Fitting a minibinder to a Halobacteroidaceae acetyltransferase

A tyrosine on one of the target's helices sits at the heart of this site, with polar side chains, lysines and other aromatic rings nearby. The target is a GCN5-related N-acetyltransferase from Halobacteroidaceae, and the binder has 94 residues. All structures and outcomes here are computed, not measured.

Target: MDYEIRVITEYSQQLLDELIQIEVDAFGRGGLNKWHLVPMINHGRVFVIYNKDKPVGLAEVLRDFEDSELVYLFGLSIRREYRNQGLGSKLLEYILQQLREEGFDKLELTVAPDNQSAYSLYKSKFGFEKEEYRPKEYGRDEPRFVMKVDL

Starting binder: MSLKEIYERFLEAMKEPNYDDVDEVWEKYNEEMAEEILALSNDEVVEELEEIAEEYDPDELYVMAVQLAKYFKEHGLDEKYEAMKEVEKKIREQ

Modelled complex:
């Protein structure tokens, strides 16, 4: 339907609480809480996708200390009831376009091999390529593909 | 239909530009693969999936194998679960 994407630089408590709910719905205990999101808003970049005035998804992006041309996509999530409507694609498309306009060179992310939908989104639609398999990225039995795309 | 034929149809379905139905493509072909895997011996499954891994992108097959292993374990199909874990290991060792 109608959607809008914004980079947020300030937030109400209500907005912050809603973003935390989206994180918990997507990742459970692994989702970001206020202690992670606030620093990412202030020192990284947080994109929020809205349906009308309701936040329905977000993504968090960080710059790399060692490679100023490299950007890291920490997470991207859409509320469950809004999934499979192309909103994740729209949000990632917006992010890539912004980063291209700013002159960044590459976007990197990690994805669990058991996340078929995210893998297909990144590889098939957006041309991310696997560069590394990390069998213990977040601990034992926490494998991730490291994927990158040129901007 | 062989596992390779099913997988090739999966690859063709994933070439479509409309990603609004990518979950439906995965669900369909996960189901078709699981049904055929249940009809084969474990040796046949491992052999056929290894042939697929040699011809096509092994990482995409790995993503399917991980989900199929999860499915078989959740449904108490331990022998097929072990076959999928063997495939996962062989792909990682390539």

That tyrosine is target Y119, and the binder approaches its surroundings mainly through helices 2 and 4. Each variant edits the template, the best design so far.

Can you say whether M64F improves predicted attachment? No, it is about as before, so the template stays. In binder helix 4, M64 only grazes target Q116, and phenylalanine finds no lasting partner. Hydrogen bonds come and go elsewhere, perhaps cancelling out.

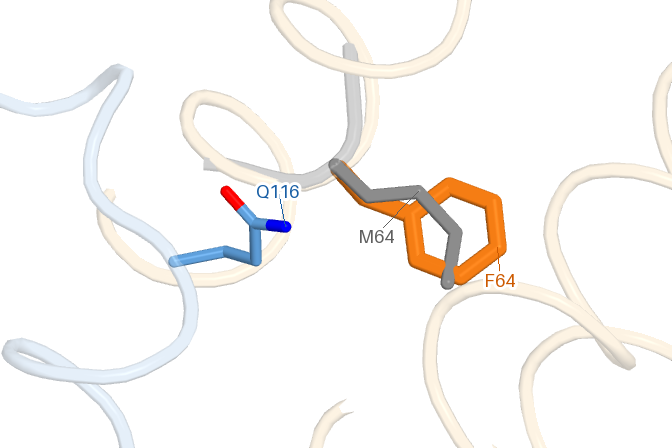
M64F near target Q116, with the old side chain gray, the new one orange and the target blue. These views use one predicted model apiece and draw its polar contacts as dashes; the text goes by what most predictions agree on, which may be fewer bonds.

True or false: E60D/Y62F weakens predicted binding? False; it binds better and becomes the template. In helix 4, the shorter D60 adds hydrogen bonds to target Y119 and a salt bridge to target K123. F62 gives up a hydrogen bond to target Y133 but nestles among target P113, Y133 and F145. Either edit may help.

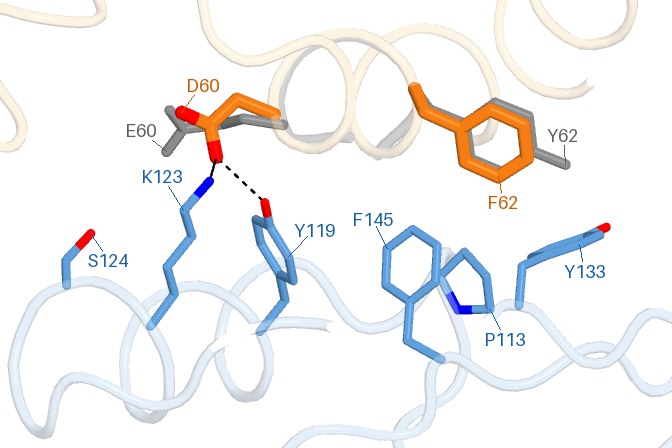
E60D/Y62F with target P113, Y119, K123, Y133 and F145.

Is modelled complex formation favoured or disfavoured by Y19G/D23E? Neither, and the template stays. Glycine removes the binder loop's contacts with target S124 and K125, while E23 in helix 2 loses aspartate's hydrogen bonds to target N84 and S117. These contacts seem dispensable here.

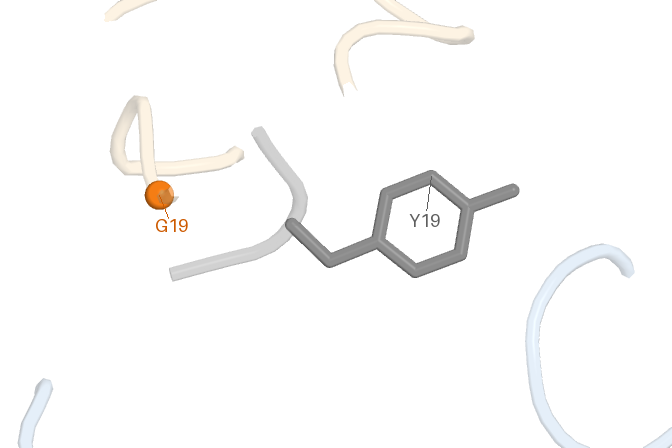
Y19G, with the old binder laid onto the new pose and no target residue close enough to draw.

Does F62Y/R92A improve predicted attachment? No, it attaches less well and is dropped. Y62 regains the hydrogen bond to target Y133, but alanine in helix 5 largely loses arginine's contact with that ring. The lost packing may be costly, or the hydroxyl unwelcome; the pair cannot tell us which.

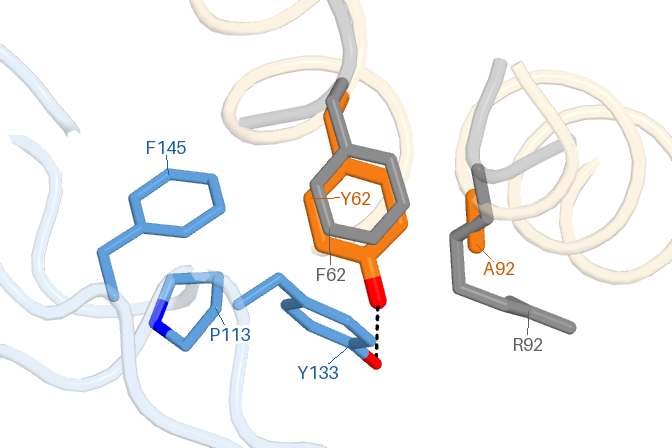
F62Y/R92A with target P113, Y133 and F145.

True or false: V22N weakens predicted binding? True, so valine stays. V22 in helix 2 skims target S117 and S120, whereas N22 makes a backbone hydrogen bond with target N84. Binder W26 meanwhile loses its hydrogen bonds to target Q116 and S120, which may outweigh the gain.

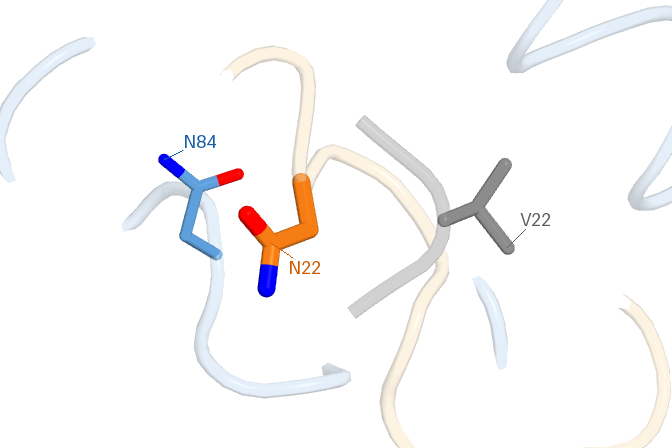
V22N with target N84, the old binder laid onto the new pose.

Is modelled complex formation favoured or disfavoured by Q67N? Favoured, and this is the new template. Q67 in helix 4 rests against target Q116, while N67 lies against both Q116 and target D114. The shorter amide probably fits this polar patch more closely.

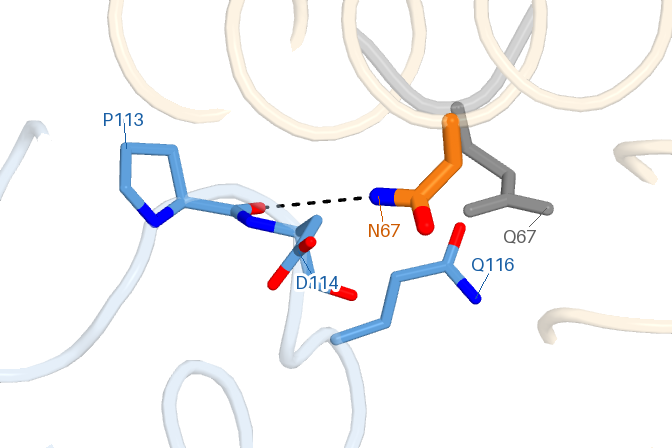
Q67N with target P113, D114 and Q116.

Can you say whether M14I/Y19D improves predicted attachment? Yes, it attaches better, and both edits are kept. I14 in helix 1 settles against target S120, which methionine only brushed. Y19 leaned on target K125; D19 pairs with its charge, hydrogen-bonds to target S89 and touches target G86. Binder P17 and V22 also reach target L121, suggesting a better seated loop, though neither edit earns sole credit.

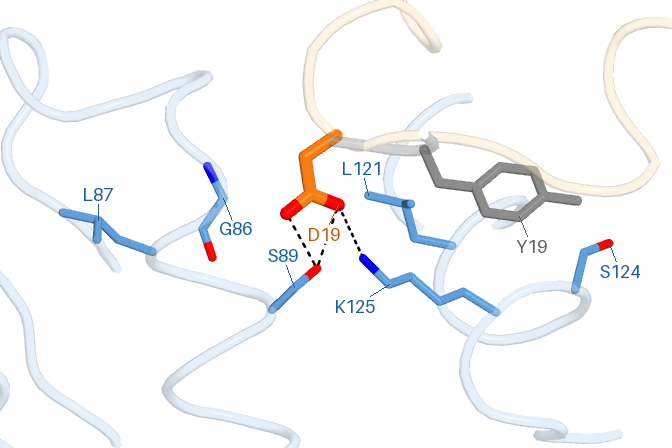
Y19D with target G86, S89, L121 and K125.

True or false: I14V/V63A weakens predicted binding? True, by a large margin, so the template stands. V14 draws back from target S120. In helix 4, V63 fits among target Q116, Y119 and F145, while A63 keeps Y119 and a backbone hydrogen bond with Q116 but loses F145. Both smaller side chains probably leave gaps.

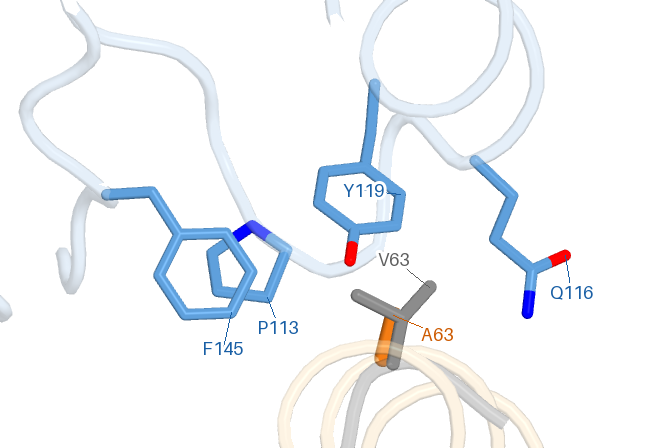
V63A with target P113, Q116, Y119 and F145.

Is modelled complex formation favoured or disfavoured by K28E/L61I? Strongly disfavoured, and the pair is discarded. Neither position, in binder helices 2 and 4 respectively, holds a contact with the target before or after, so direct contacts do not explain the drop.

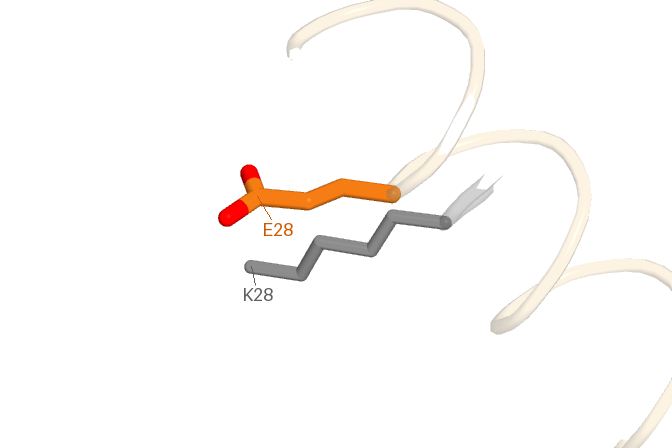
K28E, with no target residue close enough to draw.

Does D57S/D59L improve predicted attachment? No, it attaches less well and is set aside. Serine in the loop before helix 4 loses the salt bridge to target K123. L59, within that helix, gains contact with target Y119 and F145 but loses the bridge to target K130. Extra hydrophobic contact apparently cannot replace the charge pairing.

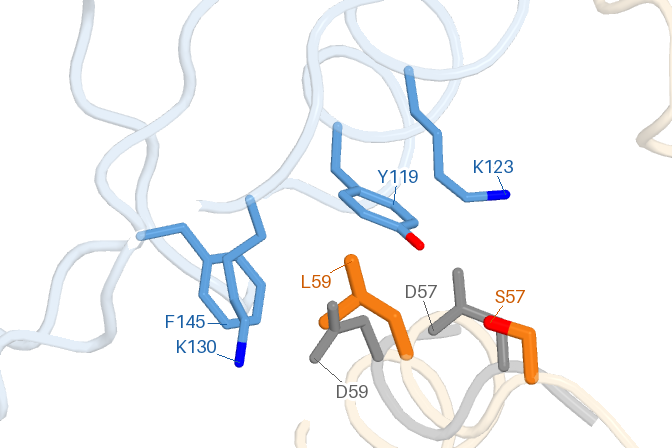
D57S/D59L with target Y119, K123, K130 and F145.

True or false: V22Y/V63I weakens predicted binding? True, and greatly, so both valines stay. Y22 adds target S120 to its neighbours and I63 adds target P113, but binder P17 comes away from target L121 and S124. The added bulk may displace the loop, with either edit possibly responsible.

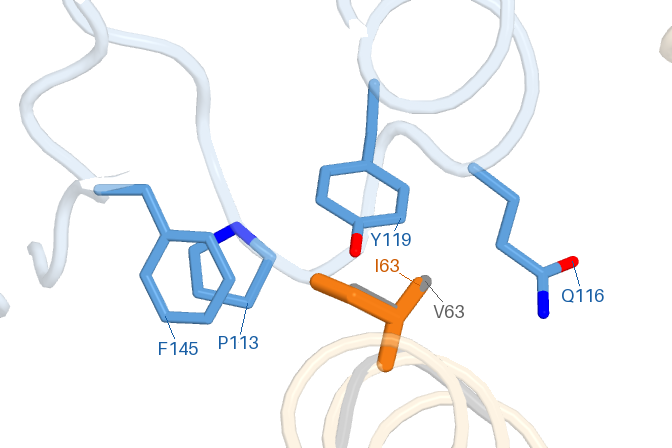
V63I with target P113, Q116, Y119 and F145.

Is modelled complex formation favoured or disfavoured by K28E alone? Strongly disfavoured, so lysine stays. This edit suffices for a large loss without L61I, although neither side chain engages the target. Binder P17 and V22 leave target L121, and W26 loses its hydrogen bond to the backbone of target Q116. The charge reversal may shift helix 2 indirectly, but the cause is unclear.

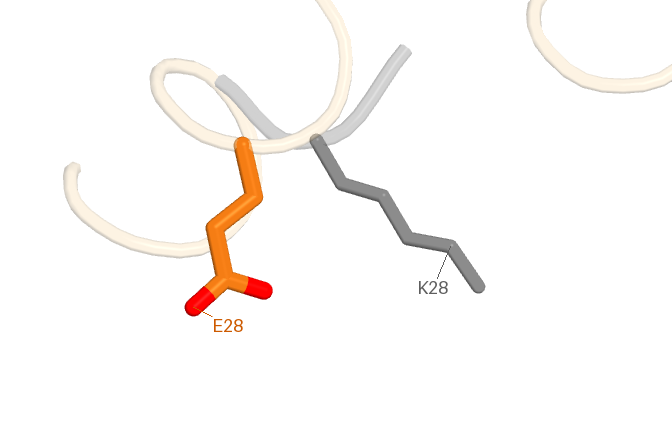
K28E, with the old binder laid onto the new pose and no target residue near enough to draw.

Can you say whether D23E alone improves predicted attachment? No, it is much the same, and the template is unchanged. The longer acid keeps the hydrogen bond to target S117 and adds another to target Q116. This position seems to accept either length.

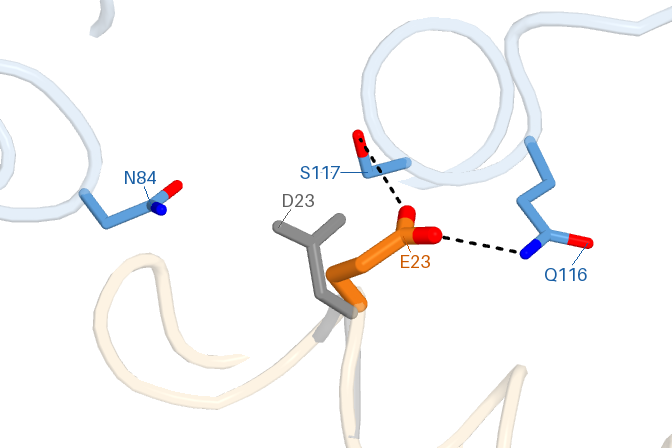
D23E with target N84, Q116 and S117.

True or false: D59S/N67H weakens predicted binding? True, it binds far less well and is dropped. Serine cannot keep the salt bridge to target K130. Histidine still touches target Q116 but loses the hydrogen bond that N67 makes to it in this template, along with the contact to target D114. Either loss could matter.

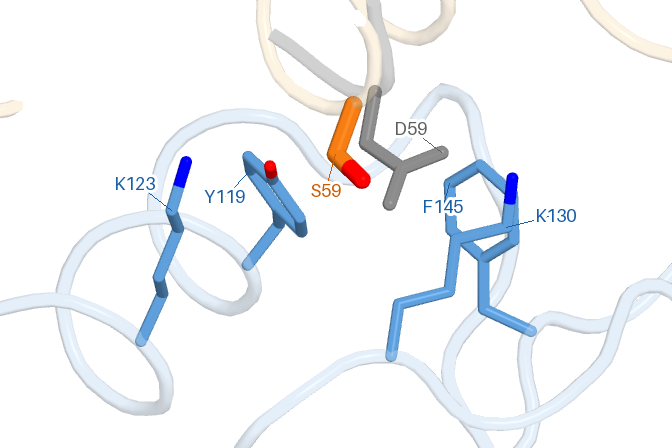
D59S with target Y119, K123, K130 and F145.

Is modelled complex formation favoured or disfavoured by D19A/W26F? Strongly disfavoured, so neither is kept. Alanine gives up the polar links to target S89 and K125. F26 in helix 2 lies against target Q116, S117 and S120 but lacks tryptophan's ring NH, and the hydrogen bonds to Q116 and S120 vanish. Packing alone appears a poor substitute, though the two effects cannot be separated.

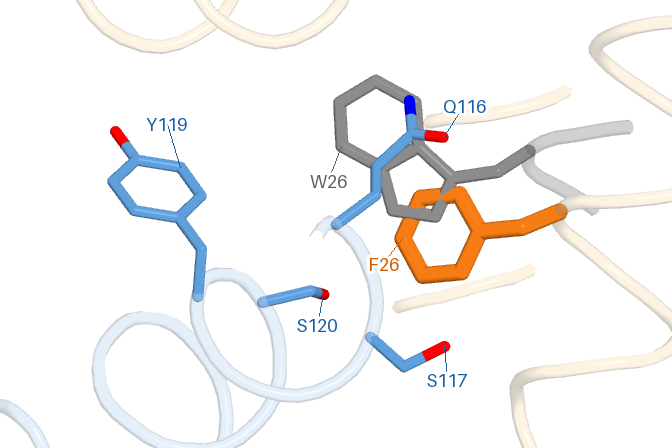
W26F with target Q116, S117, Y119 and S120.

Does D19G/D59E improve predicted attachment? No, it attaches far less well, and the template stays. E59 preserves the salt bridge to target K130, but G19 loses hold of the target, and binder P17 and V22 part from target L121. The loop is the likelier cause, although glycine was tolerated there in an earlier template and the longer acid may contribute.

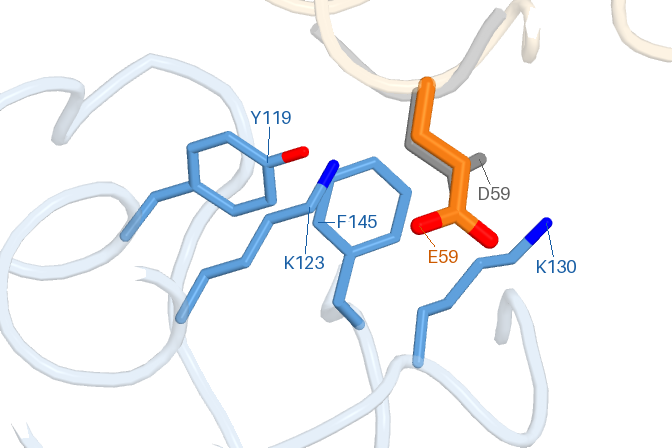
D59E with target Y119, K123, K130 and F145.

The best design overall carries M14I/Y19D/E60D/Y62F/Q67N. It is predicted to bind far better than the starting binder, with a confidently modelled interface.

Final binder: MSLKEIYERFLEAIKEPNDDDVDEVWEKYNEEMAEEILALSNDEVVEELEEIAEEYDPDDLFVMAVNLAKYFKEHGLDEKYEAMKEVEKKIREQ

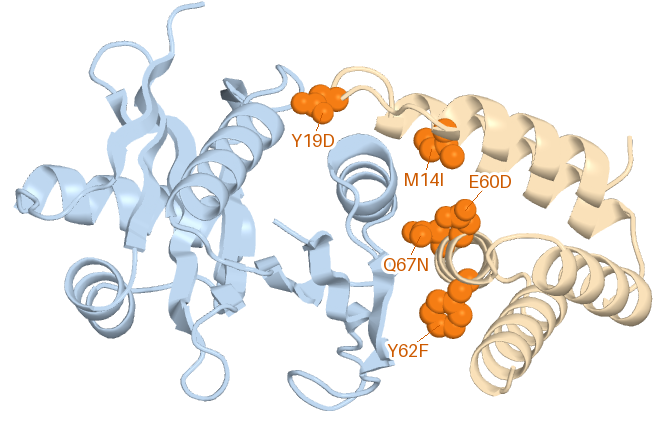
The whole final complex, with the target pale blue, the binder pale orange and side chains that differ from the start as orange spheres.

The predictions favour a snug hydrophobic centre bordered by acids. On the binder, V63 fits against target Q116, Y119 and F145, with F62 against target P113, Y133 and F145, and R92 beside Y133. Aspartates face the target's lysines: binder 19 meets K125, 57 and 60 meet K123, and 59 meets K130. The target's polar stretch suits a short amide at binder 67 and a hydrogen-bonding tryptophan at 26, while 23 accepts either acid. Binder I14, P17 and V22 supply compact nonpolar cover around target S120 and L121.

The predictions argue against asparagine at binder 22 and glutamate at 28, even though 28 makes no direct contact. With less certainty, since the edits came in pairs, they also discourage resizing V63, shrinking I14, enlarging V22, replacing W26, N67 or R92, and removing the acids that face the lysines.